# Shaping a nanobody against a NUDIX hydrolase

The target was a NUDIX hydrolase from Hyphomicrobiales, and the binder was a nanobody. All structures and binding effects described here were computed, and none has been checked by experiment. Residues are numbered sequentially along each chain, without an antibody numbering scheme.

Target sequence: MSRKDKKKRPADTQHQVGALPVRERDGRLEVCLITTRETSRWSIPKGWPMKGRNDWEAARIEAEQEAGLVGTVGKKPCGSFIYWKRRAEHFDLVEVCVYPLRVNATLPTWKEIGQRQVRWVLPADAALVVEEPGLSSLLQSMKP

Starting nanobody: EVQLVESGGGLVQAGGSLRLSCVASGITISRSFMAWYRQPPGNERDWVATIFLDITEYADSVKGRFTVSRDNAKNTLYLQMNSLEPEDTATYYCWDAWNGIWGQGTLVTVSS

A model of the two together, with the target as the first chain:
Amino acid sequence: MSRKDKKKRPADTQHQVGALPVRERDGRLEVCLITTRETSRWSIPKGWPMKGRNDWEAARIEAEQEAGLVGTVGKKPCGSFIYWKRRAEHFDLVEVCVYPLRVNATLPTWKEIGQRQVRWVLPADAALVVEEPGLSSLLQSMKP
Amino acid sequence: EVQLVESGGGLVQAGGSLRLSCVASGITISRSFMAWYRQPPGNERDWVATIFLDITEYADSVKGRFTVSRDNAKNTLYLQMNSLEPEDTATYYCWDAWNGIWGQGTLVTVSS
């Protein structure tokens, strides 16, 4: 697909941004996963683009609001995945553009604290537990 | 099997520069979370710099003097060290976070 073809999907495919949060702890690389609020499925922090903000900045903000994560976000996507988002009477197809986030700190309180589980896991384990097949594939592709 | 091989260490006078290399095999470093550490004589390993995709980070003691980079075509991680000080004397290691693999190290000695 050309660069032009990646710009926007037809009206029935929606666009989100997500953060792939990583840290080093005790000589090991870890990835942060959170549960979705409705179905308690493991995923990464993600949400809708924000008016007046670049997509990597929106991804950084979502990670803070959903998981209390603070860090440096990369400006280049590291991948994408699709998932079906449940609506009242149908499902929407959503493509999530994923940005890397090097986490430096976790806030003591944040917007969605208590609403989601937040877990740091090894990357291989993250790939096994996330619900979206495309997210699992993205995580596996990060293996060097 | 993953291997990391550092080179470029040596003796340099204070104020000088060196460029360290870490050639990787068994992995593709373009997407890797990698770091440089250093171990001064008789001390523990200290973190120096990290690179993950387009994100780079530096220890305060080297910020502005050292630059981490990579050449994906050569599968090689670099550490450019400028304005070296005797306190920079150490064995320098590259490290791959995913596999937990260290290189053998390369010795840098900075003389006054």

The starting design lay across the target's strands and chain end. In CDR1, I27 and S32 rested on target P144, R31 hydrogen-bonded to the target backbone, and F33 lay against target V22, L29 and R102. In CDR2, F52, L53 and I55 surrounded target P100, D54 hydrogen-bonded to the backbone of target K75 and K76, and E57 formed a salt bridge with target R102. In CDR3, W95 covered target E24 and G27, while W98 lay on target P123 and M142 through P144.

Each round made replacements in the template, the best design so far, and was compared with it.

## Round 1: F33Y, I55F and E57R

With F33Y, I55F and E57R, the design ranked far lower and could not be placed reliably on the target. F33Y added a hydroxyl beside target V22 and L29, I55F put a ring against the strands, and E57R set a positive charge opposite target R102, its former salt-bridge partner. Repulsion was plausible, but the replacements were not separated.

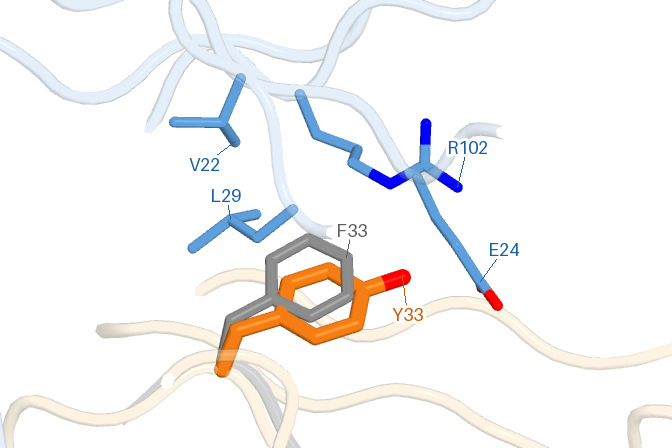
F33Y near target V22, E24, L29 and R102, overlaid on the template's pose, with the old side chain gray, the new one orange and target residues blue. The close-ups each come from a single predicted structure, whose polar contacts are dashed; some don't hold up in repeat predictions, and the text doesn't count them.

## Round 2: S32D

S32D made predicted binding much weaker. The CDR1 serine had rested against target P144, whereas the variant had no dependable pose. A carboxylate is costly to shield from water, and a proline could probably offer it little in return.

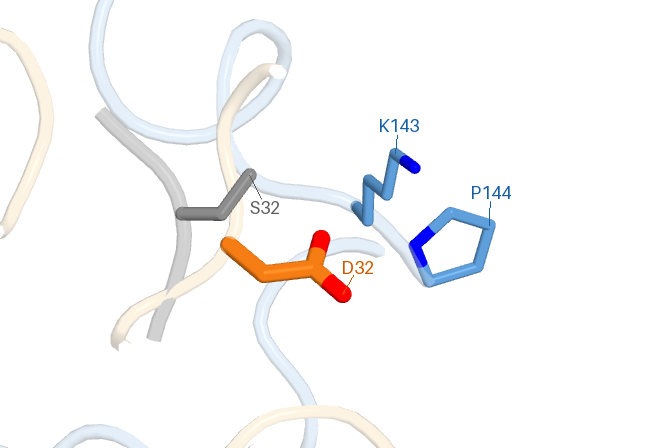
S32D beside target K143 and P144.

## Round 3: F33L, E57D and N99R

Together, F33L, E57D and N99R came out far behind in the prediction, leaving the pose uncertain. Leucine removed the ring lying on target V22, L29 and R102, aspartate shortened the reach toward R102, and arginine added charge where N99 had grazed target P144. Any of these could have contributed.

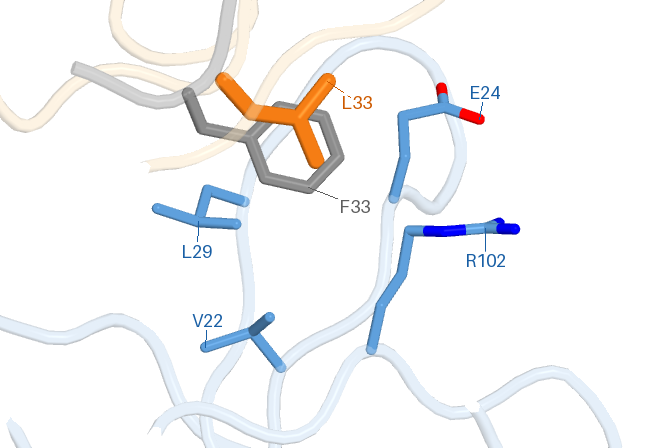
F33L with target V22, E24, L29 and R102.

## Round 4: S32G

S32G raised predicted affinity and was carried forward. Glycine only brushed target P144, where serine had packed against it, but binder W98 gained contact with target L29. Removing the side chain may have let the neighboring loops settle more comfortably.

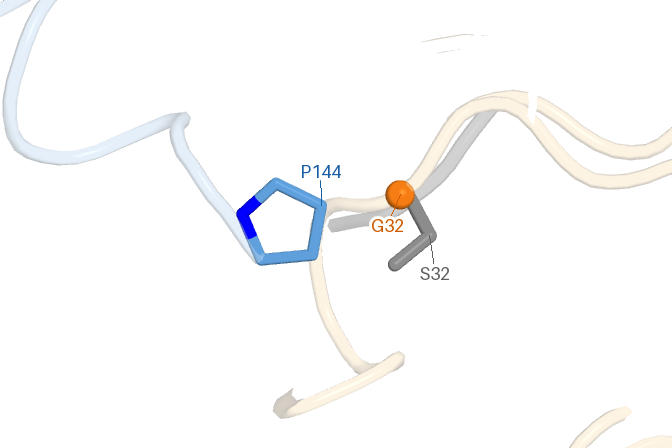
S32G next to target P144.

## Round 5: I55V

Predicted affinity fell with I55V. This CDR2 isoleucine had spanned target T72, V73, G74, P100 and R102, while valine reached only T72 and P100. Although binder E57 gained a hydrogen bond to T72, the missing carbon apparently cost more in packing.

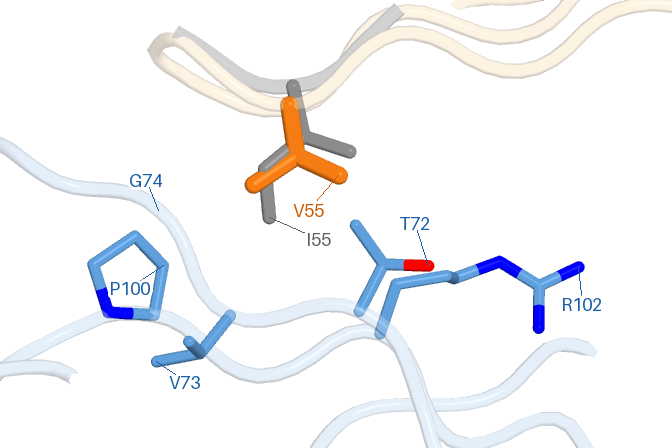
I55V among target T72, V73, G74, P100 and R102.

## Round 6: F52D, D54I and W98F

The combination of F52D, D54I and W98F ranked much lower, with no trustworthy pose. F52D put a charge against nonpolar target V22, P100 and M142. D54I removed the carboxylate beside the backbone of target K75 and K76, and W98F shrank the ring covering the target's chain end. Their separate costs remained unknown.

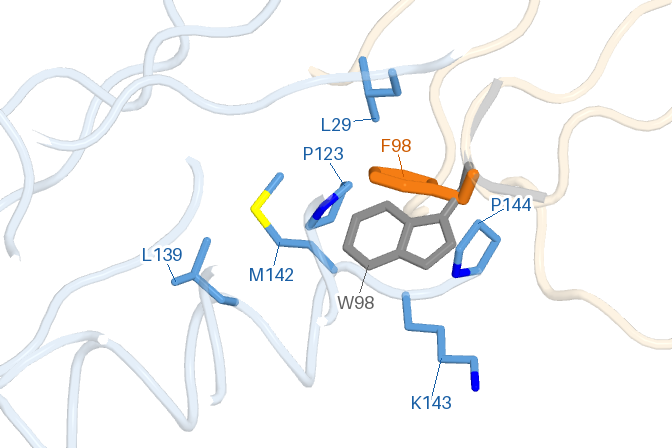
W98F overlaid on the template's pose, with target L29, P123, L139, M142, K143 and P144.

## Round 7: F33Y, W98G and G100E

F33Y, W98G and G100E were predicted to destabilize the complex greatly, and no clear binding arrangement emerged. Glycine removed the whole indole that had touched target L29, P123 and M142 through P144. That was a likely cost, though the new hydroxyl at binder position 33 and the charge near target G27 could also have mattered.

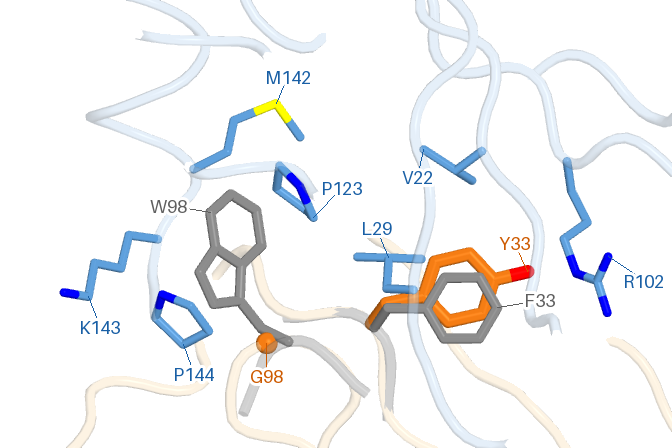
F33Y and W98G overlaid on the template's pose, with target V22, L29, R102, P123, M142, K143 and P144.

## Round 8: R31T, L53A and E57R

Predicted binding was far weaker with R31T, L53A and E57R, and the pose became unreliable. The template's R31 had hydrogen-bonded to the backbone of target C78, and L53 had covered target C78 and P100; both side chains were shortened. E57R again faced target R102 with like charge, a suspect never tested alone.

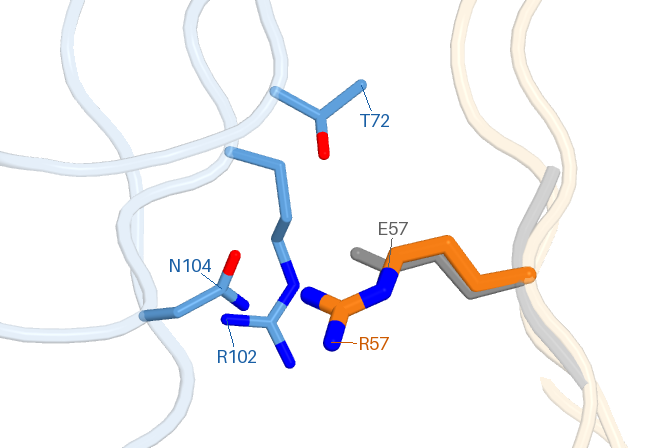
E57R overlaid on the template's pose, near target T72, R102 and N104.

## Round 9: G32Q

G32Q came out behind in the prediction. Glutamine packed on target P144 and hydrogen-bonded to the backbone of target M142, so the added contacts did not explain the result. Since serine, aspartate and glutamine all trailed glycine, this position may have needed room or backbone freedom.

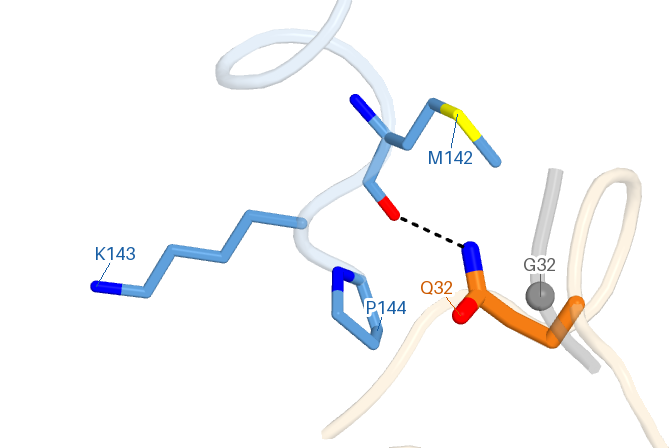
G32Q beside target M142, K143 and P144.

## Round 10: R31F

With R31F, predicted affinity fell sharply. The nanobody took a different pose, with phenylalanine on target L29 and the hydrogen bond to target C78 gone. Arginine's long, hydrogen-bonding side chain may have helped fix the original orientation.

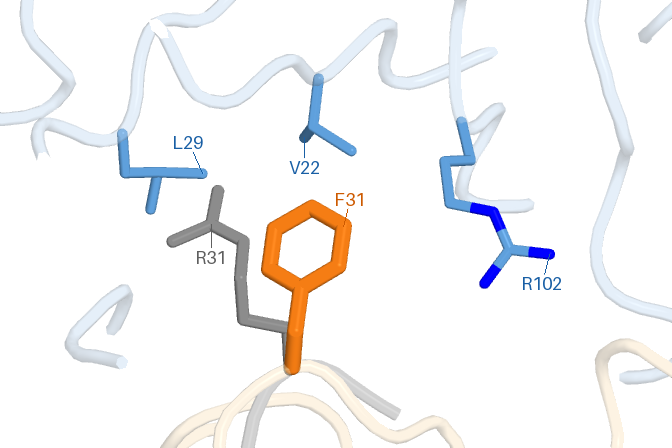
R31F with target V22, L29 and R102, the template overlaid on the variant's pose.

## Round 11: F52W

F52W was predicted to stabilize the complex and became the template. Tryptophan kept the contacts with target V22 and P100 and reached L20 in place of M142, while binder W98 lost target L29. The broader ring probably covered this nonpolar strand surface better.

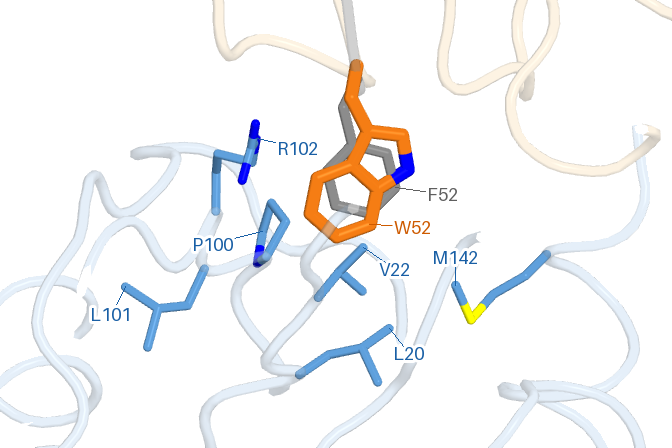
F52W among target L20, V22, P100, L101, R102 and M142.

## Round 12: G100N

The G100N variant ranked lower. Like glycine, the CDR3 asparagine only grazed target G27. Elsewhere, binder W52 gained target M142 and W98 regained target L29, so the contacts offered no clear reason for the decline.

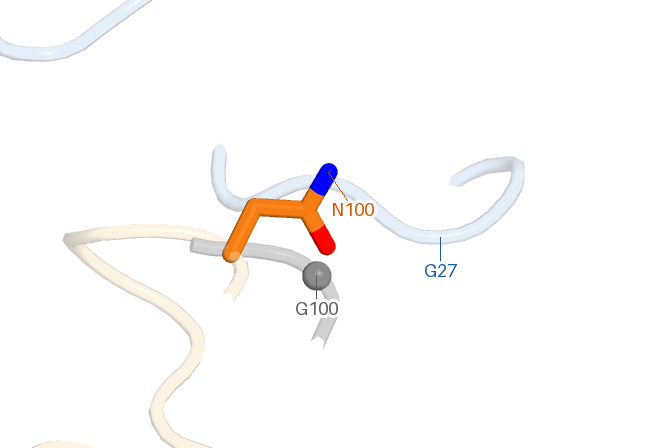
Binder G100N near target G27.

## Round 13: W95K

W95K weakened predicted binding. Lysine formed a salt bridge with target E24 but gave up the tryptophan's packing on E24 and G27, while binder W98 regained target L29. In this setting, the charge pair apparently did not repay the lost packing.

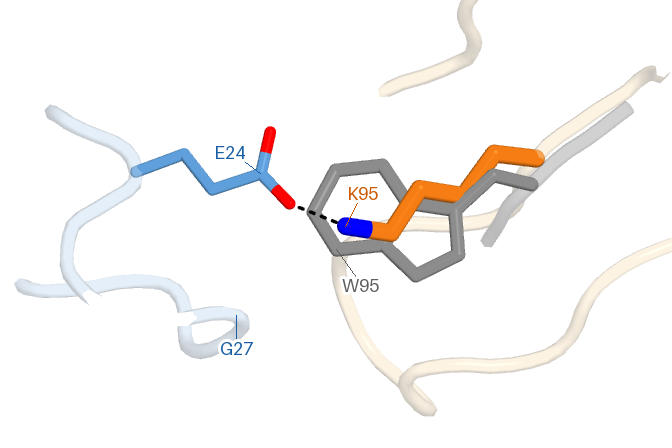
W95K with target E24 and G27.

## Round 14: W95K, N99Y and G100N

Combining W95K, N99Y and G100N came out ahead in the prediction, and all three were carried forward. K95 paired with target E24 and now also packed on G27 and hydrogen-bonded to its backbone. Y99 rested on target P144, where asparagine had made no lasting contact, and N100 packed on target G27 and R28. Binder A97 gained packing on E24 and a backbone-to-backbone hydrogen bond with target L29.

W95K and G100N had each ranked lower alone on this same template. The trio may have reseated CDR3 as a unit, but N99Y was never tested alone, so its share was unknown.

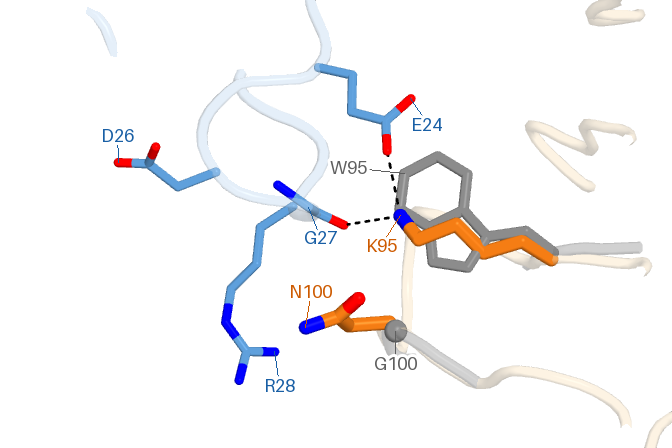
W95K and G100N beside target E24, D26, G27 and R28.

## Round 15: D96R

D96R sent predicted affinity steeply down and left no convincing pose. The aspartate had only skimmed target P144, so lost contacts explained little. A larger, oppositely charged side chain might have disturbed CDR3 or been repelled by target K143.

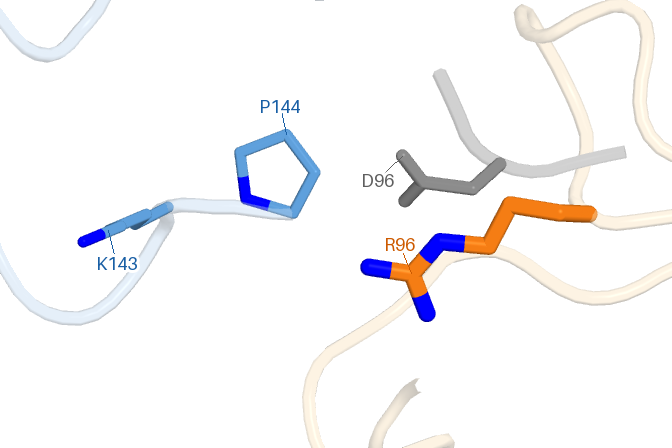
D96R near target K143 and P144.

## What this target wants from a binder

The best design came from round 14 and carried S32G, F52W, W95K, N99Y and G100N. It ranked far higher than the start, with a confidently predicted interface.

Final nanobody: EVQLVESGGGLVQAGGSLRLSCVASGITISRGFMAWYRQPPGNERDWVATIWLDITEYADSVKGRFTVSRDNAKNTLYLQMNSLEPEDTATYYCKDAWYNIWGQGTLVTVSS

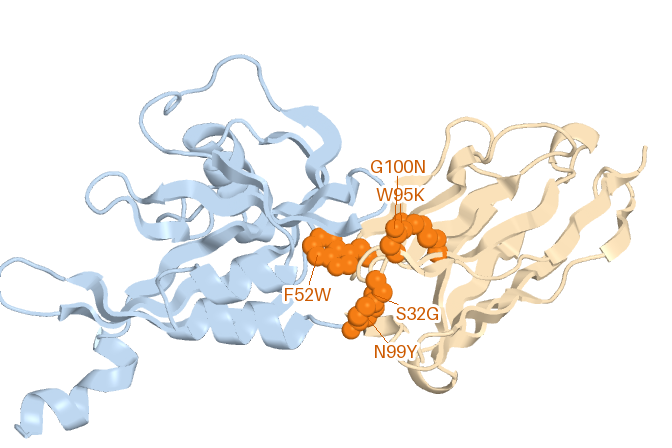
The whole final complex, with the target pale blue, the binder pale orange and side chains differing from the start as orange spheres.

The predictions favored substantial nonpolar side chains over the target's strands: tryptophan at binder position 52 on target V22 and P100, and isoleucine rather than valine at 55. Binder F33 and L53 completed this patch, and W98 covered the target's chain end, though these were changed only in combinations.

Around that core, the best model kept binder R31 and D54 hydrogen-bonded to the target backbone and E57 paired with target R102. It favored glycine at binder position 32, and K95, Y99 and N100 as a set bridging the target's E24 to R28 stretch and P144.

The predictions argued against the side chains tried at binder position 32, phenylalanine at 31, arginine at 96, and W95K or G100N alone. Less directly, they discouraged positive charge facing target R102 and stripping rings from the core. Extra contacts alone did not ensure stronger predicted binding.